Q: The target is an EF-hand domain-containing protein from Agaricomycotina, possibly a single domain of it, with this sequence: MTSTQLLDEEGAITVKFEECLKAIFAKYCTPKSTDGSLSKDAHLTDEGLDAFAKDTNGSPFSQETKDEILEFMDATEDGFLTFKGFLQVYQLQTENDEEETWKDLSRHGYDRSLEK

The starting design is a 63-residue minibinder: SAEFIREARELAEELMADPELAAAYRSSLAGALKLYHAQLEYEENPDDEEVREVYEAYKEIQQ

Backbone model:
């Protein structure tokens, strides 16, 4: 049984992984998507990031972890995580420990083929 | 920053003394972020021995 590739040979997020991450991000983003597409200014508020972390990990991120995410990943001028920033988080996590990313995907209903 | 490096060194010492804590940290996003932060500090200050030592410590912890 083979798992679908999350990162390509250059370490970039694959198209299929990005689509899964977009669907996950959309659950928590502001403004809310009504047609499955993200608005240009879509971002995670503090509450959105907490909700994502609670659903995915069982608890909100610590403030230290949130501060580091927002320090290093793409964010709005007001300091909220963008979709690009969300992709950067997952690229880092997947490079560090791909199995943690598979656990996250599984919690959101995706199998190892990135299908629901 | 010098504050990050001091705090990172203290945490690295704690992790090196506690293998179960280190194992949990190694797989976490928090651990990945610390290694990334330490790497950026090293890339900006490659001649600073303390920065290098912290980066090498986190590389060893994270494998």
């Amino acid at each position: 049984m083979t798992s679908t590739q999350l990162l390509d040979e250059e370490g970039a997020i694959t198209v299929k992984f990005e689509e899964c991450l977009k669907a996950i991000f959309a659950k928590y983003c502001t403004p809310k998507s009504t047609d499955g597409s993200l608005s240009k200014d879509a971002h995670l508020t503090d509450e959105g990031l907490d909700a994502f972390a609670k659903d995915t990990n069982g608890s909100p991120f610590s403030q230290e972890t949130k501060d580091e995410i927002l320090e290093f990943m793409d964010a709005t001028e007001d300091g909220f995580l963008t979709f690009k920033g969300f992709l950067q988080v997952y690229q880092l996590q997947t490079e560090n420990d791909e199995e943690e990313t598979w656990k996250d995907l599984s919690r959101h209903g995706y199998d190892r083929s990135l299908e629901k | 920053s010098a504050e990050f490096i001091r705090e990172a060194r203290e945490l690295a010492e704690e992790l090196m003394a506690d293998p179960e804590l280190a194992a949990a940290y190694r797989s976490s996003l928090a651990g990945a972020l610390k290694l990334y932060h330490a790497q950026l500090e090293y890339e900006e200050n490659p001649d600073d021995e303390e920065v290098r030592e912290v980066y090498e410590a986190y590389k060893e912890i994270q494998q």

What is the site like?

A: It is mostly helical, with hydrophobic target residues such as F61, F72, V89 and L92 alongside polar ones such as E64, E68, N96 and E100. The binder meets it mainly through helix 3. All structures and binding outcomes here are computed, not measured.

Q: The first mutation is H37F, in helix 3, where the binder's histidine rests against target F72. Is this variant predicted to bind worse than the starting design?

A: Yes, worse. It has no reliable pose, so contacts cannot explain why, but an aromatic ring alone seems insufficient here.

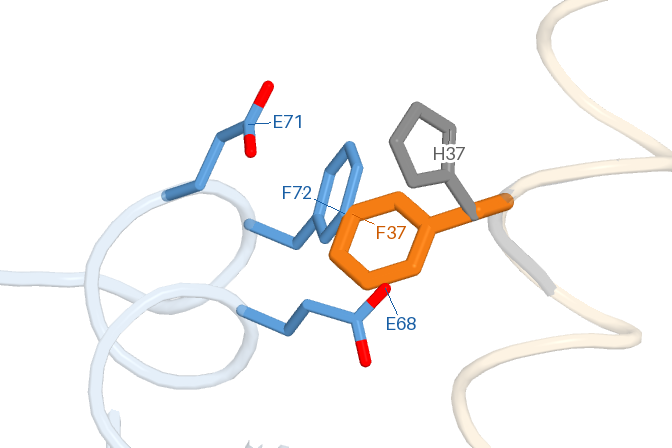
H37F laid onto the earlier pose, with the old side chain gray, the new one orange, and target E68, E71 and F72 blue. Here and below, any dashes link polar atoms that lie close in one sampled model; the text follows the consensus of the predictions, so the two can differ.

Q: Binder S27, in helix 2, touches target E100. Is S27T neutral for binding?

A: Yes, it is predicted to be neutral, and serine stays. Threonine leans on target D97 instead, apparently an even trade.

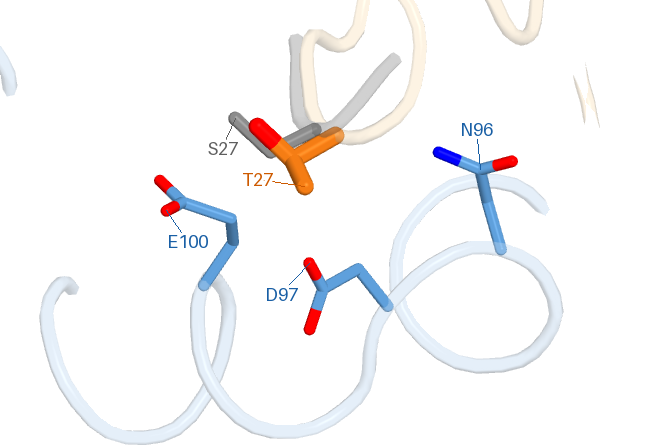
S27T beside target N96, D97 and E100.

Q: Binder L40, in helix 3, lies against target F72. Is complex formation favoured or disfavoured by L40F?

A: Favoured in the prediction, making this the best design so far. F40 meets the same F72, and two aromatic rings probably fit together more fully.

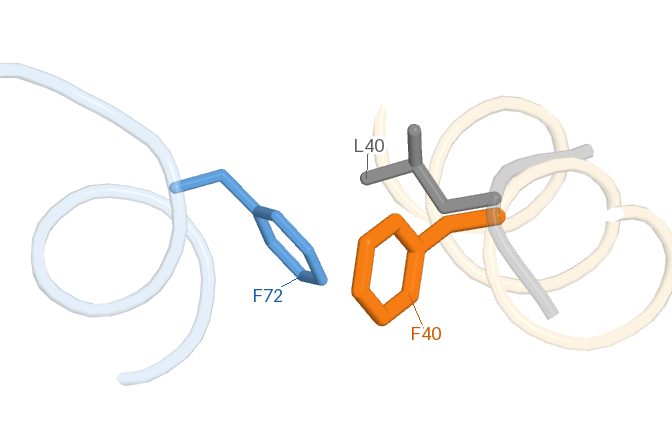
L40F beside target F72.

Q: With F40 carried forward, the next step is L33I. This helix 3 leucine nestles among target E68, I69 and L92. Does the variant bind worse than the best design so far?

A: Yes, it is predicted to be far worse, with no dependable pose. Isoleucine is just as hydrophobic but branches nearer the backbone, which suggests that shape matters here.

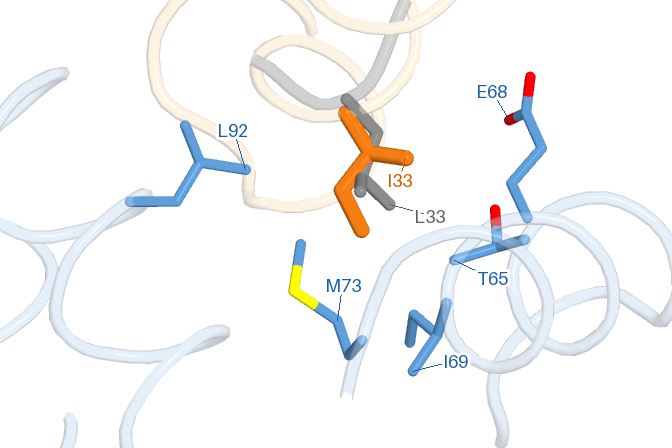
L33I among target E68, I69 and L92.

Q: Binder A32, in helix 3, sits against target L92 and N96. Is A32Y a neutral change?

A: No, it is very detrimental to predicted binding. The binder's placement becomes uncertain; tyrosine is probably too bulky for the space that alanine occupies.

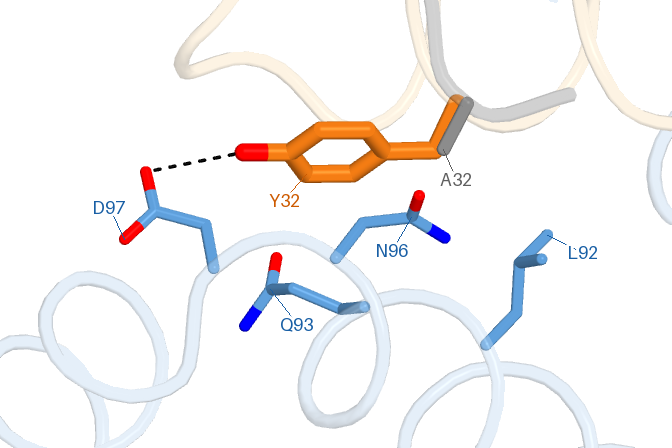
A32Y near target L92, Q93, N96 and D97.

Q: Binder S27 now only grazes target N96, D97 and E100. Does S27Y favour or disfavour the complex?

A: The modelled complex is disfavoured, and its geometry is unclear. Since threonine is tolerated, this polar spot may accept a small hydroxyl side chain more readily than a large ring.

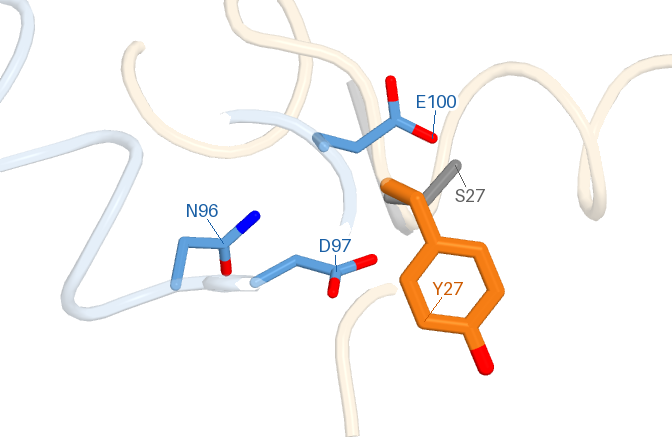
S27Y beside target N96, D97 and E100.

Q: L33K replaces the binder leucine that contacts target E68, I69 and L92. Is this variant worse at binding?

A: Yes, far worse by prediction, and no trustworthy pose emerges. Although target E68 is acidic, putting a charge against I69 and L92 probably costs more than a salt bridge could repay.

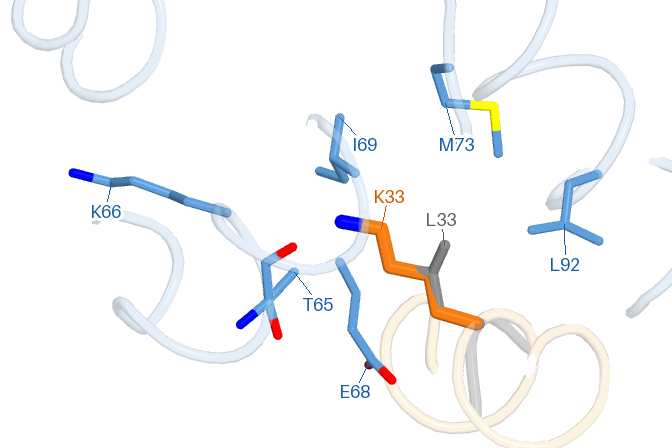
L33K laid onto the earlier pose, near target E68, I69 and L92.

Q: Binder H37 now hydrogen-bonds to target E68 as well as touching F72. Is H37R neutral for binding?

A: No, it is predicted to be detrimental. Arginine keeps the F72 contact and forms salt bridges with target E68 and E71, so the contacts alone do not explain the loss. Exposed salt bridges may gain too little to offset restraining a long, flexible side chain.

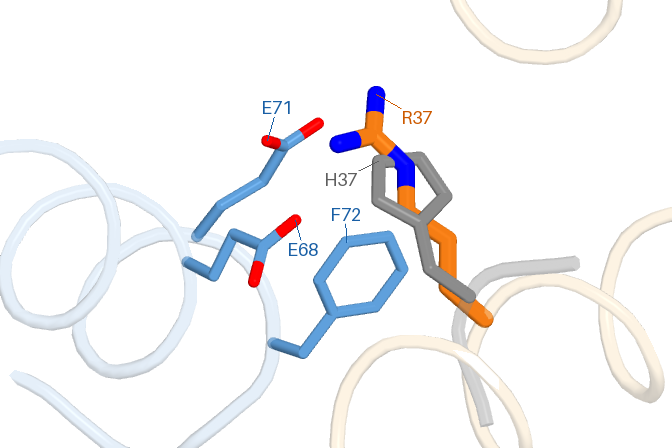
H37R beside target E68, E71 and F72.

Q: H37N changes that same histidine, with its hydrogen bond to target E68 and contact with F72. Is complex formation favoured or disfavoured?

A: Disfavoured in the prediction, with no clear pose. Asparagine can hydrogen-bond and phenylalanine has a ring, but histidine may suit this position because it offers both compactly.

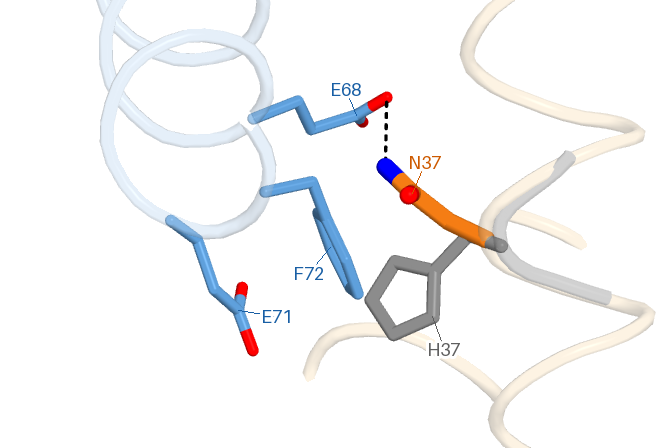
H37N beside target E68, E71 and F72.

Q: Binder G31, in helix 3, makes no consistent contact with the target. Does G31F bind worse than the best design so far?

A: No, it is predicted to bind better, and it is kept. F31 only brushes target N96, while binder S27 gains a contact with target D97. Replacing flexible glycine may steady the helix, or the ring may help seat its neighbours.

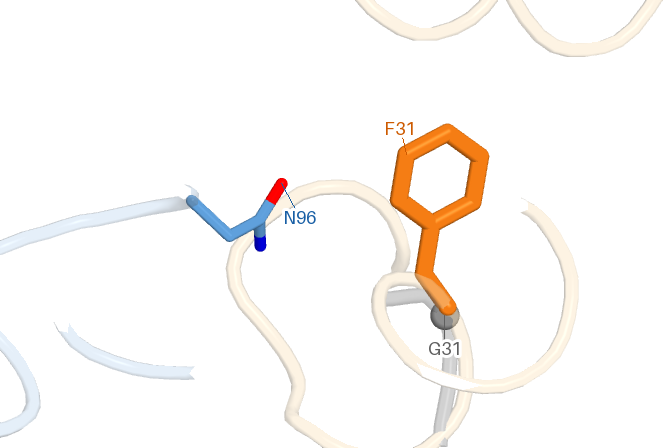
G31F near target N96.

Q: Binder S28, in the loop before helix 3, lightly touches target N96. Is S28R neutral?

A: No, computed binding suffers greatly. Arginine forms a salt bridge with target E68, but the binder sits in a different pose, which presumably fits the site less well overall.

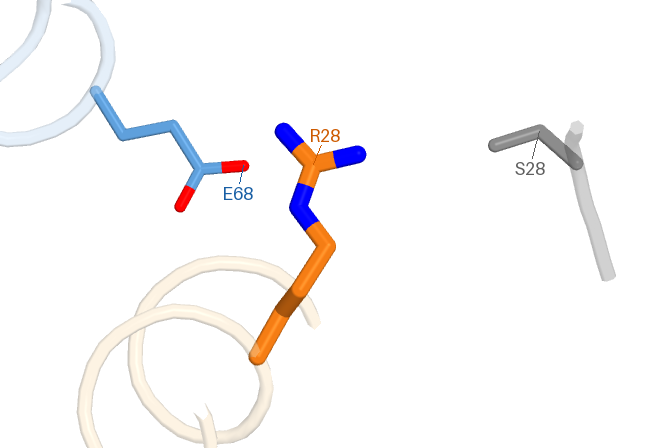
S28R near target E68, with the old binder laid onto the new pose.

Q: F31M replaces the binder ring that skims target N96. Is the complex favoured or disfavoured?

A: Strongly disfavoured in the model. Methionine has no lasting target contact, though losing so faint a touch hardly explains the drop. Methionine suits helices well, so phenylalanine's benefit probably goes beyond replacing glycine.

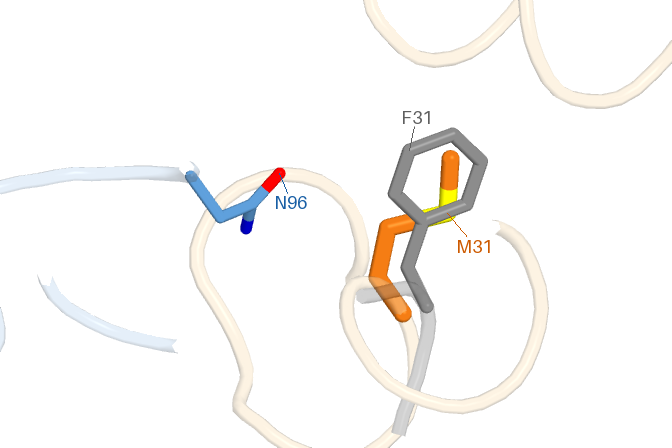
F31M near target N96.

Q: L33A shortens the binder side chain lying among target E68, I69 and L92. Is this variant worse at binding?

A: Yes, it is expected to be far worse, and it cannot be placed with confidence. Alanine probably leaves a gap. Together with isoleucine and lysine, it suggests that leucine's size, shape and hydrophobicity all count.

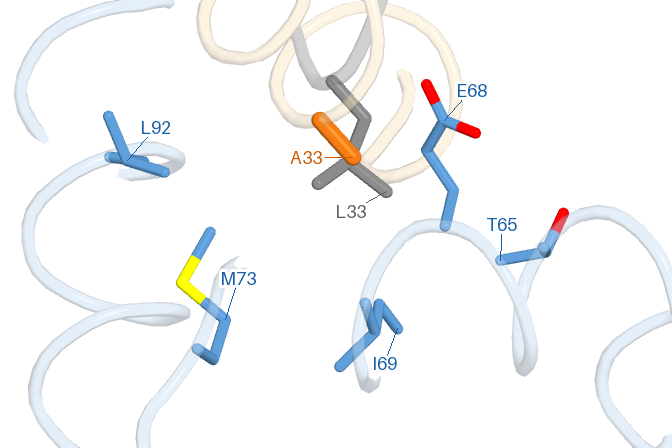
L33A among target E68, I69 and L92.

Q: Binder A30, in helix 3, just reaches target T65. Is A30V neutral as far as binding goes?

A: No, the predicted effect is detrimental. Valine still only grazes T65, while binder K34 loses its salt bridge and packing with target E68. The branched side chain may nudge this part of the helix out of position.

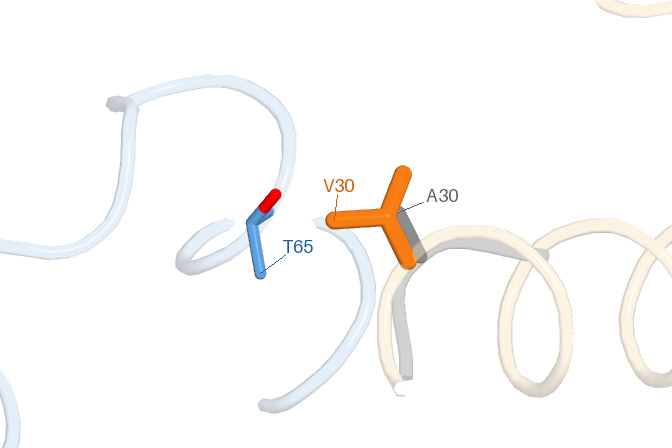
A30V near target T65.

Q: Binder A22, in helix 2, has no regular contact with the target. Does A22R favour or disfavour complex formation?

A: Formation is predicted to be favoured, so R22 is carried forward. It makes no steady target contact either. However, binder R26 gains hydrogen bonds to target N96, including its backbone, and binder S27 swaps packing against target D97 for a hydrogen bond. The benefit seems indirect, perhaps through better positioning of helix 2.

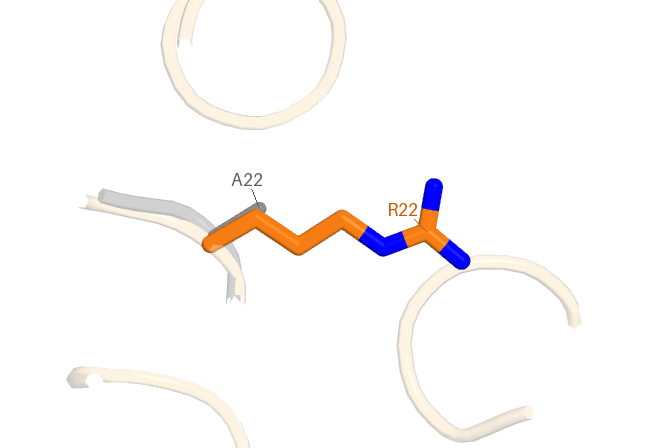
A22R, with no target residue close enough to be drawn.

Q: With F31 and R22 in place, binder H37 still hydrogen-bonds to target E68 and touches F72. Is H37R in this setting worse at binding than the best design so far?

A: Yes, predicted binding is worse. Arginine touches F72 and forms a salt bridge with target E71, but has no bond to E68. Since it also falls short earlier while bridging to E68, histidine's compact fit is the likelier explanation.

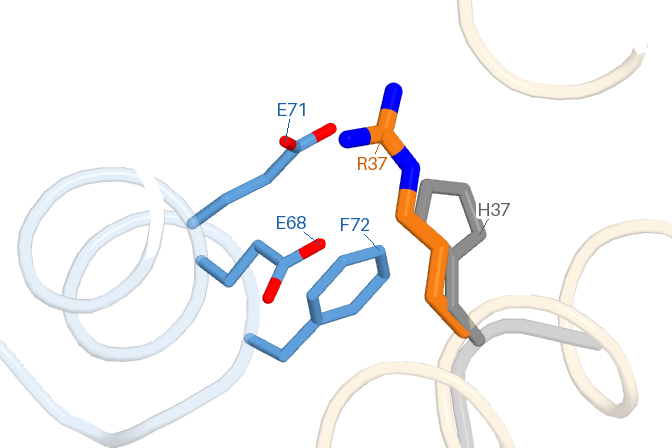
H37R beside target E68, E71 and F72.

Q: Which design is best overall?

A: The one carrying L40F, G31F and A22R. Its interface is confidently modelled, and it is predicted to bind far better than the start. Its sequence is: SAEFIREARELAEELMADPELRAAYRSSLAFALKLYHAQFEYEENPDDEEVREVYEAYKEIQQ

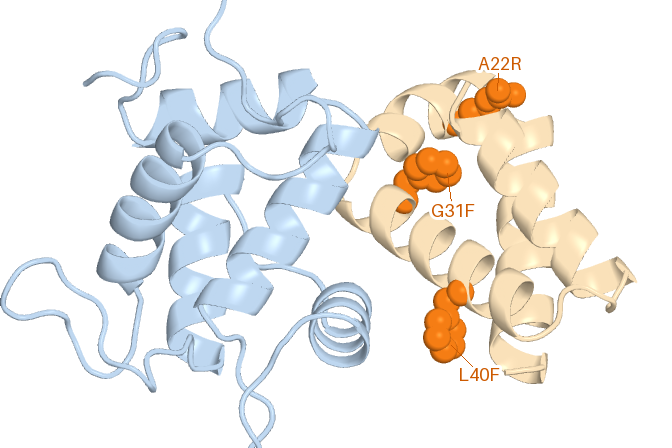
The final complex, with the target pale blue, the binder pale orange, and side chains that differ from the start as orange spheres.

Q: What does this target want from a binder?

A: The predictions favour a closely fitted hydrophobic face on binder helix 3. That means leucine at 33 against target I69 and L92, a small residue at 32, and phenylalanine at 40 against target F72. Histidine is preferred at 37, where it reaches both target E68 and F72. Binder L29 covers target F61 and V89, and binder Y36 meets target F72 and L92, though neither is varied here.

Polar contacts surround this face. Binder K34 pairs with target E64 and E68, binder R26 and Q62 hydrogen-bond to target N96, and a small hydroxyl side chain at 27 reaches target D97. The predictions also favour binder F31 and R22, despite their having little or no direct contact.

They disfavour large rings at 27 and 32, valine at 30, methionine at 31, and every replacement tried at 33 and 37. They also caution against adding arginine simply because the site is acidic: at 28 and 37 it makes salt bridges, yet predicted binding falls.